# Designing a nanobody against a bacterial glutathione S-transferase

The surface this nanobody covers on glutathione S-transferase from Catellatospora methionotrophica has two main parts. One is a short helix with an exposed phenylalanine, and the other is a strand that runs into a highly charged loop. All the structures here are computer models, and every gain or loss in binding comes from calculation, with no experiment behind it.

The target sequence is: MLIYKILLPSEWAALEQAGQFDGSPFDHASGFVHLSSRDQVAATALRVFGGEPELVVVAVDPRAVTETLRWEESRDRGVFPHVYGPLLRSAVVAVYRVAGAAAVDEALPR

The starting nanobody is: QVQLQESGGGLVQAGGSLRLSCAASGRTSSINVAGWFRKAPGKEREFVAAINLSDDIIYYADSVKGRFAFSRDNAKNTVYLQMNSLKPEDTAVYYCVAETAYTSDRGLRVFRAYWGQGTQVTVSS

In silico complex, binder last:
Amino acid sequence: MLIYKILLPSEWAALEQAGQFDGSPFDHASGFVHLSSRDQVAATALRVFGGEPELVVVAVDPRAVTETLRWEESRDRGVFPHVYGPLLRSAVVAVYRVAGAAAVDEALPR
Amino acid sequence: QVQLQESGGGLVQAGGSLRLSCAASGRTSSINVAGWFRKAPGKEREFVAAINLSDDIIYYADSVKGRFAFSRDNAKNTVYLQMNSLKPEDTAVYYCVAETAYTSDRGLRVFRAYWGQGTQVTVSS
Repeated sequence: MLIYKILLPSEWAALEQAGQFDGSPFDHASGFVHLSSRDQVAATALRVFGGEPELVVVAVDPRAVTETLRWEESRDRGVFPHVYGPLLRSAVVAVYRVAGAAAVDEALPR
Repeated sequence: QVQLQESGGGLVQAGGSLRLSCAASGRTSSINVAGWFRKAPGKEREFVAAINLSDDIIYYADSVKGRFAFSRDNAKNTVYLQMNSLKPEDTAVYYCVAETAYTSDRGLRVFRAYWGQGTQVTVSS
């Protein structure tokens, strides 16, 4: 099962240039990178990125982040994947450019 | 359960200042992160500032560094955003956010983000 990170286009560009993503400023304040399961990602996009004209959703193989990945409960929203460390470019197995949060569910494979 | 109430928004001329407040109530002892996001017409919600409450390290968006100052009053369970040198592009609804974190009886870490209803800031030229 793949896990997903929703990025702004500028964050994806920075990830490609640096070879890794260290987290958004909010991720840094929390101490981990917030990701989503396939079943969570569309709702997360609408909740956090509603109205954004373009998003970059990256698929991450959880086996590439085994040492830092924790599945942690979010009260009333289920269990979410948190990565306590950077996301390496090599952990990204697919990249989806999506025309806004409402298009995320249709753009990603089932 | 955490409730967040923002205040301090309003209309101000460019170059002016406002101070936003966010008061937390409910089970506030588990709040690990507090912060501010904003949403402007035609733009996405963007991060403004946040504090990690265990080490007091503050993070700012590049667009506000040097102009905005985050602070808190632990006795009042309130965080503040002092906004100086305001520009028309700072016009937005500003949202307070708090992330709680605690360890359940089963030893699992439990997280939840709570959002306020927002306060309008309008910067006129």

Residues are numbered sequentially along each chain, without an antibody numbering scheme. At the start, binder V33, F37, F47, V97 and E99 gather around target F26 in the helix, while binder residues 109 to 112 in CDR3 follow the target from E72 to R77. Every change is in the binder, and each variant is compared with its parent, the best design up to that point.

## The helix and the neighbouring strand

Y59G is expected to be a weaker binder than the starting design. The CDR2 tyrosine lies against target H28 and A29, and with glycine there the complex cannot be modelled reliably. A plausible reading is that the ring supplies a broad contact with the helix, which a residue with no side chain cannot replace.

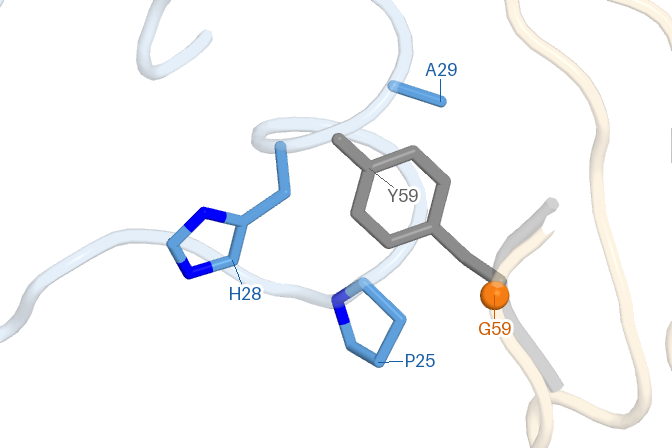
Y59G near target P25, H28 and A29, with the old side chain in gray, the new residue in orange and the target's residues in blue. Throughout, dashed lines are the polar contacts of just the one model drawn; the discussion ignores those that don't recur across predictions.

For F111D, the predicted effect is negative. This CDR3 phenylalanine nestles against target F32, E72 and H82, while its backbone hydrogen bonds to E73, S74 and R75. The variant has no dependable binding geometry, but aspartate would put a small, negative group into a partly aromatic site beside a glutamate, which seems a poor match.

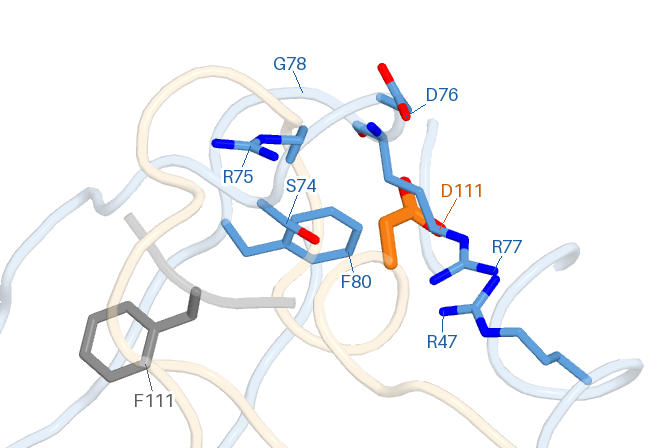
F111D, overlaid on the parent's pose, with target residues including S74, R75, D76 and R77.

A113I is expected to enhance affinity. The CDR3 alanine only grazes target R77, whereas isoleucine reaches target F26. The larger hydrophobic side chain probably helps bury that exposed ring. A113I is carried forward into the new parent.

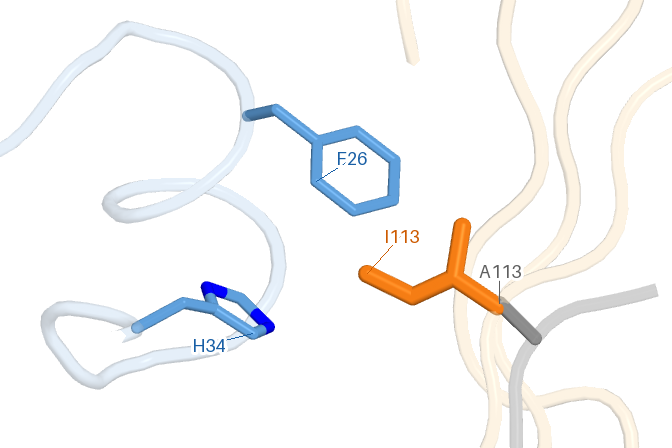
A113I with target F26 and H34.

Y59Q+V110T+F111M is expected to reduce affinity. In the parent, Y59 covers target H28 and A29, V110 rests against target E73 and R75, and F111 occupies its site by target F32 and H82. The variant removes both aromatic rings and makes the valine position more polar. Its placement on the target is uncertain, and the loss cannot be assigned to any one change.

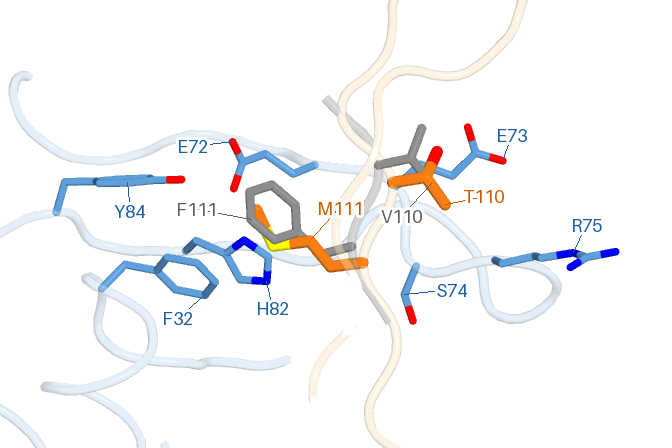
F111M and V110T with target F32, E72 to R75, H82 and Y84.

With V33A, the nanobody is expected to be a weaker binder. The CDR1 valine touches target F26, A29 and S30, and alanine keeps F26 and A29 but no longer reaches S30. Trimming the side chain likely loosens the fit against the helix.

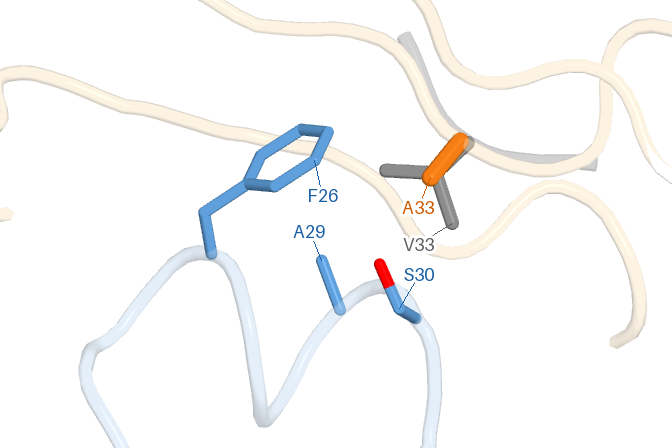
V33A with target F26, A29 and S30.

## Around the charged loop

R27A is expected to leave affinity about the same. This CDR1 arginine sits near target R75, another positive charge, while alanine makes no lasting contact. Removing a repulsion might seem useful, but flexible surface arginines can move apart, so perhaps there is little to gain. The parent keeps R27.

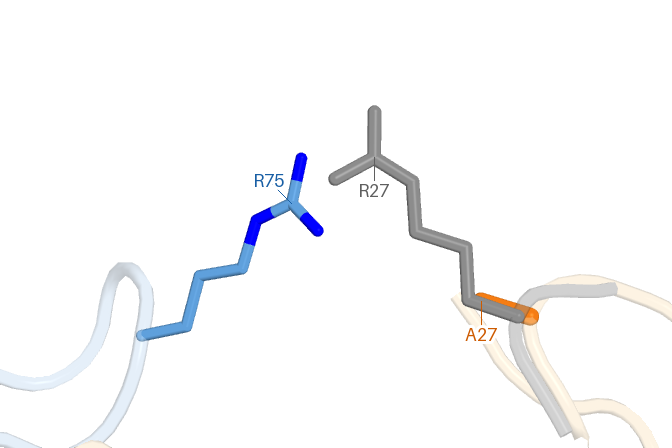
R27A with target R75.

L53M+T103Y+R112D is expected to be a stronger binder. Neither position 53 in CDR2 nor position 103 in CDR3 makes steady contact with the target, before or after. Binder R112 forms a salt bridge with target D76, but also lies close to the like charge of R77. Aspartate pairs with R77 instead, hydrogen bonds to target S74 and the backbone of R75, and rests against R75. Binder V110 also picks up a contact with S74.

An acidic residue makes sense beside a loop carrying two arginines, so R112D is the most visible explanation. Because the changes arrive together, its share is unproven, and all three go into the new parent.

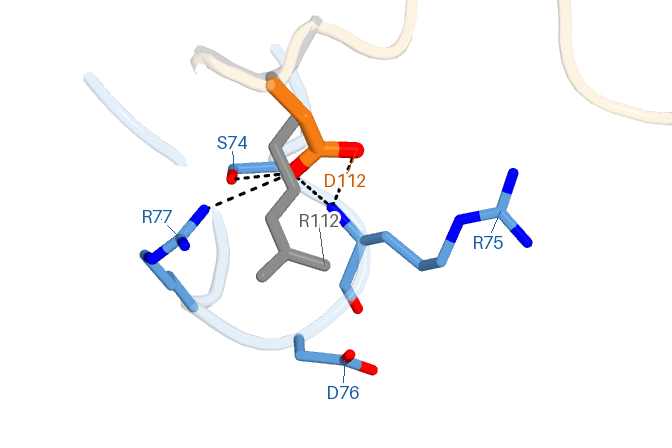
R112D with target S74, R75, D76 and R77.

## The helix face and the CDR3 contacts

The predicted effect of V33L+Y59F+Y102R is strongly negative. In the parent, V33 meets target F26 and A29, Y59 meets H28 and A29, and Y102 in CDR3 brushes target R75. No convincing complex emerges for the variant. Leucine could crowd the helix, phenylalanine lacks the tyrosine hydroxyl, and arginine could repel R75, but these possibilities cannot be separated.

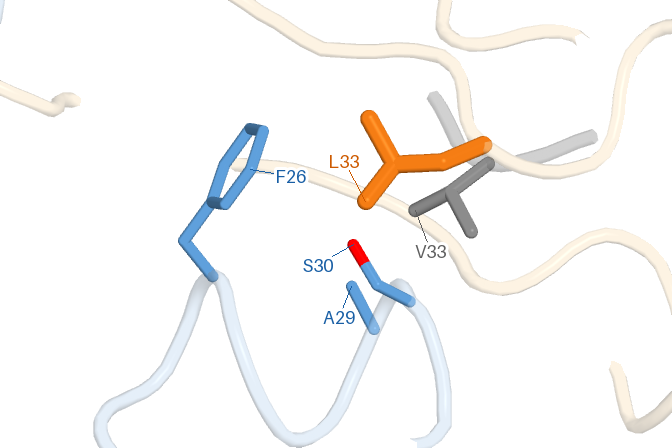
V33L with target F26, A29 and S30.

V97F+R109E+F111Q is expected to be a much weaker binder. The parent's V97 touches target F26, R109 makes a backbone hydrogen bond with target E73, and F111 sits against target F32, E72 and H82. The new contacts are unknown because the modelled pose is unreliable. Extra bulk beside F26, a negative charge near the target's glutamates and loss of the aromatic ring at 111 could each contribute.

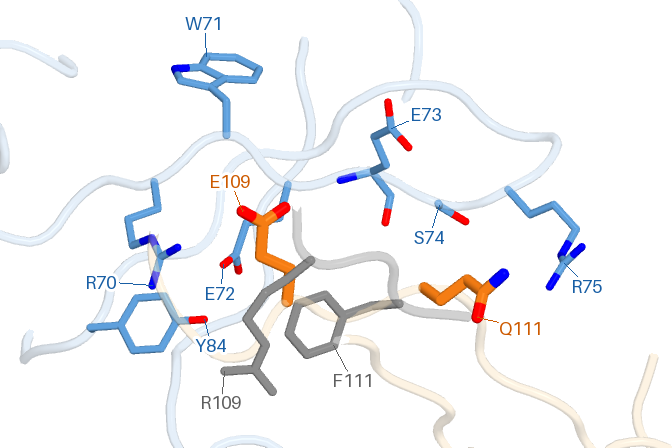
F111Q and R109E, overlaid on the parent's pose, with target R70 to R75 and Y84.

Y59N is expected to reduce affinity sharply. Asparagine gives up the tyrosine's contacts with target H28 and A29, and instead touches target P25 and hydrogen bonds to its backbone. A new hydrogen bond is therefore no guarantee of improvement. Together with the glycine result, this suggests that the large ring against the helix is what matters here.

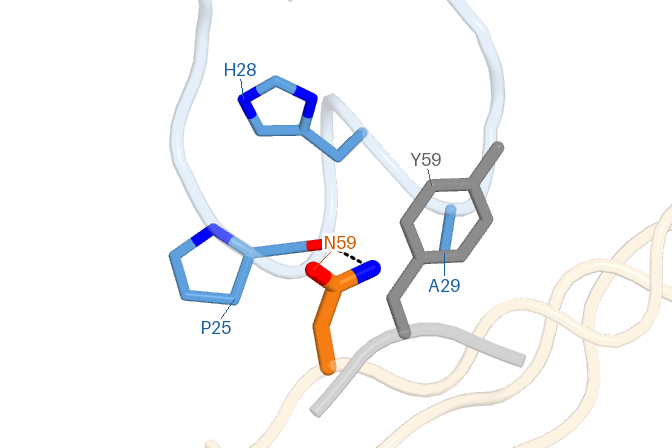
Y59N with target P25, H28 and A29.

For Y102H+F111I+D112W, the predicted effect is negative and large. Histidine loses the faint contact that Y102 has with target R75. Isoleucine at 111 retains target F32 and H82 and the backbone bond to E73, but loses E72 and the bond to S74. Tryptophan at 112 leans on target S74 and R75 without the aspartate's hydrogen bonds or its salt bridge to R77.

Binder V110 also comes away from S74 and R75, although binder R109 gains a hydrogen bond to target Y84. The grip on the loop appears to loosen at several points, and no single change can be blamed.

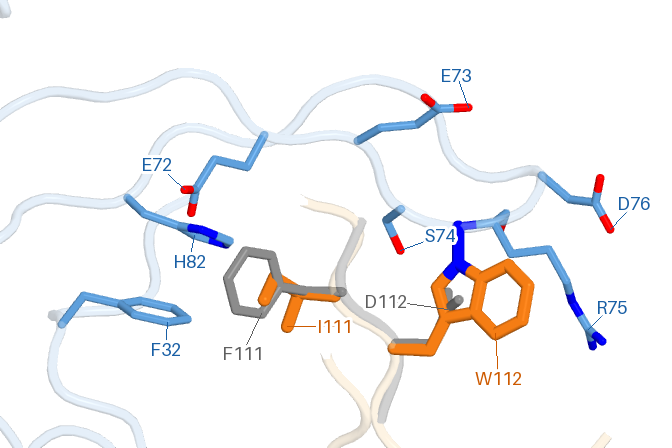
F111I and D112W with target F32, E72 to D76 and H82.

Y102L alone is expected to give a weaker binder. Leucine, like tyrosine, makes only glancing contact with target R75, so the local contacts do not explain the result. Elsewhere, binder E99 loses its contact with target F26, and binder R27 approaches the like charge of R75. The tyrosine may help shape CDR3.

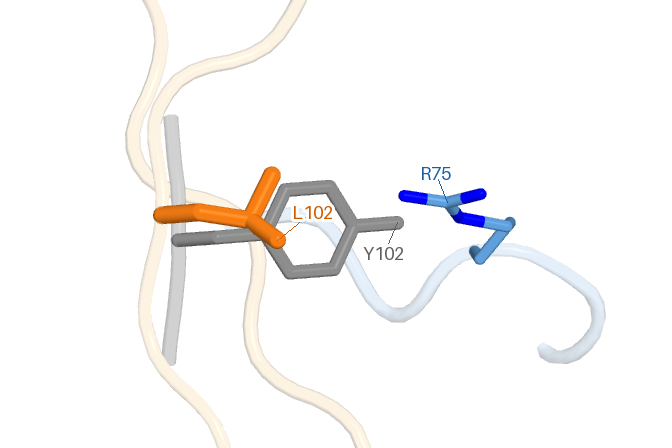
Y102L with target R75.

D112Q is expected to reduce affinity. Glutamine keeps the hydrogen bond to target S74, but loses the salt bridge with R77, the bond to the R75 backbone and the close contact with R75. As a single change, this supports a real contribution from the aspartate, probably through both its negative charge and its short reach.

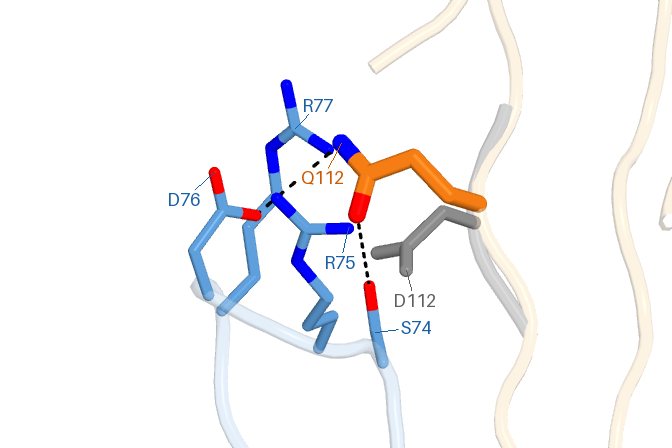
D112Q with target S74, R75, D76 and R77.

R109P is expected to be a much stronger binder. The arginine's backbone hydrogen bond with target E73 disappears, and proline settles against target E72. Binder F111 and D112 also lose hydrogen bonds to target S74, and binder E99 loses its contact with F26, so the contacts alone do not account for the gain. Proline restricts the backbone and may hold CDR3 in a shape suited to the target's strand. R109P joins the parent.

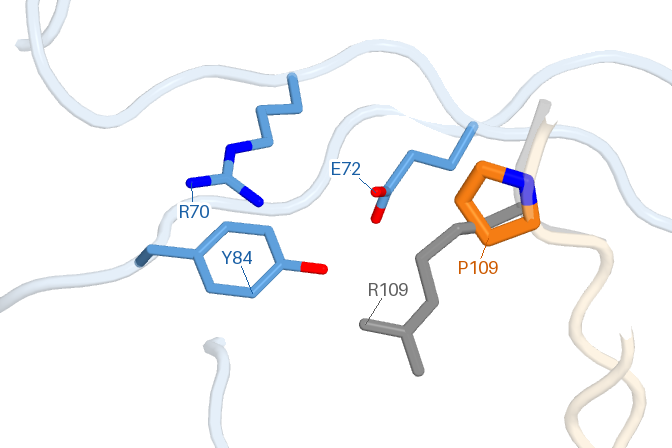
R109P with target R70, E72 and Y84.

## CDR1, CDR2 and the edge of the site

The predicted effect of S54R is negative. Neither serine nor arginine at this CDR2 position makes steady contact with the target. The contacts offer no explanation, though an effect on loop shape or overall charge is possible.

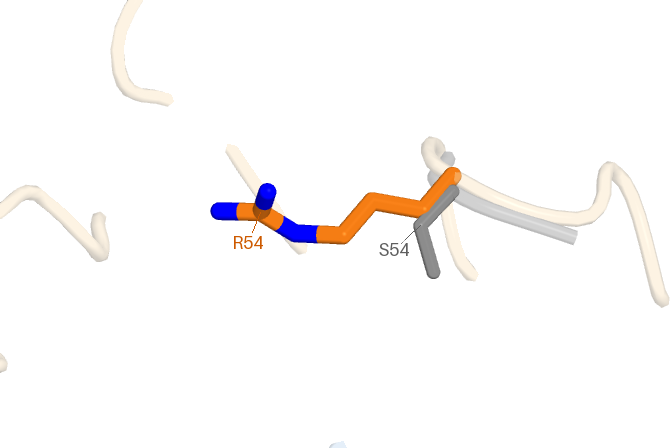
S54R, with no target residue near enough to be drawn.

T28G is expected to make little difference to affinity. This CDR1 position stays clear of the target with either residue, and the loss of a contact between binder V110 and target R75 has no evident cost. The parent retains threonine.

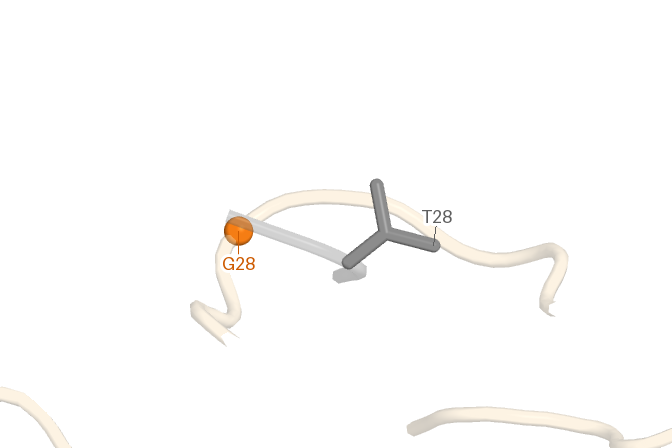
T28G, with the parent overlaid on the new pose and no target residue near enough to be drawn.

V33A+D105S+R106S is expected to reduce affinity greatly. Alanine at 33 keeps target A29 but loses F26, while CDR3 positions 105 and 106 have no steady target contact in either form. In the framework, binder K39 loses a salt bridge with target E52, and binder E44 loses its hold on target L8 and S10.

There are gains too: binder N32 hydrogen bonds to the backbone of target S30, binder N52 touches target A29, and binder D112 pairs with target R75. The pattern suggests that the nanobody shifts on the surface, but this variant cannot show which change is responsible.

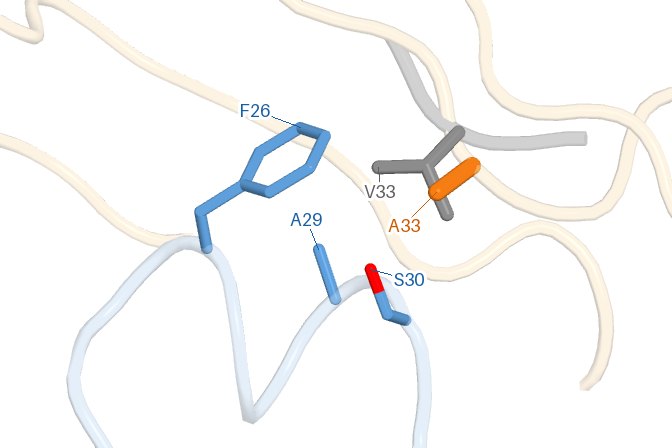
V33A, from the variant that includes D105S and R106S, with target F26, A29 and S30.

V33A by itself, now in the parent containing P109, is expected to be a far weaker binder. Alanine still touches target F26 and A29, but binder I113 loses F26, binder K39 loses target E52 and binder D112 loses its contact with target S74. New contacts from binder N52 to target A29, E99 to F26 and the F111 backbone to S74 do not compensate.

So V33A can cause a large predicted loss without either serine change. Since it is unfavourable each time it appears, valine probably provides the volume needed to seat the nanobody on the helix, even where alanine reaches the same residues.

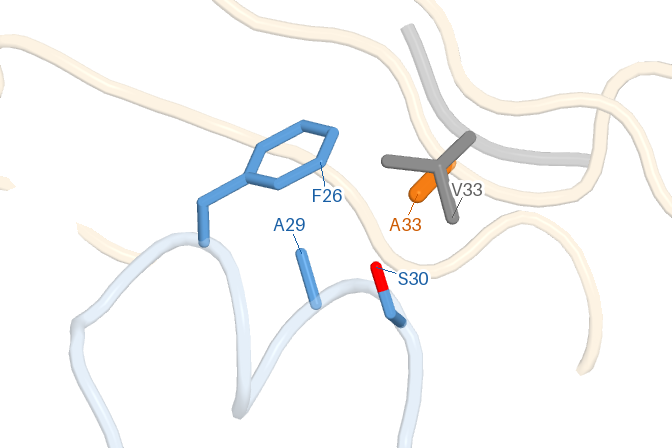
V33A as a single change, with target F26, A29 and S30.

## The complex as a whole

The best design carries L53M+T103Y+R109P+R112D+A113I. It is expected to be a much stronger binder than the starting nanobody, and its interface is modelled with confidence.

Its sequence is: QVQLQESGGGLVQAGGSLRLSCAASGRTSSINVAGWFRKAPGKEREFVAAINMSDDIIYYADSVKGRFAFSRDNAKNTVYLQMNSLKPEDTAVYYCVAETAYYSDRGLPVFDIYWGQGTQVTVSS

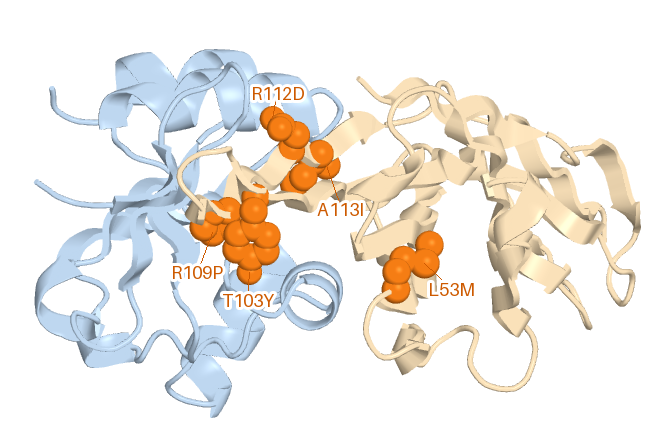
The final complex, with the target in pale blue, the binder in pale orange and the side chains that differ from the start as orange spheres.

On the helix, the predictions favor a hydrophobic cup around target F26, made of binder V33, F37, V97 and I113. They prefer valine to alanine at 33, isoleucine to alanine at 113, and tyrosine at 59 to cover target H28 and A29. Binder E99 hydrogen bonds to target S30 and H34, and framework residues K39, E44 and R45 extend the interface to target L8, S10, V48 and E52, though none of these binder positions is varied.

Along the strand and loop, they favor proline at 109 against target E72, phenylalanine at 111 against target F32 and H82, and aspartate at 112 beside the arginine-bearing loop. They argue against shrinking binder residues 33 or 59, putting an acid at 111 or replacing the acid at 112 with glutamine. Positions with little or no contact also deserve care, since both Y102L and S54R are expected to reduce affinity.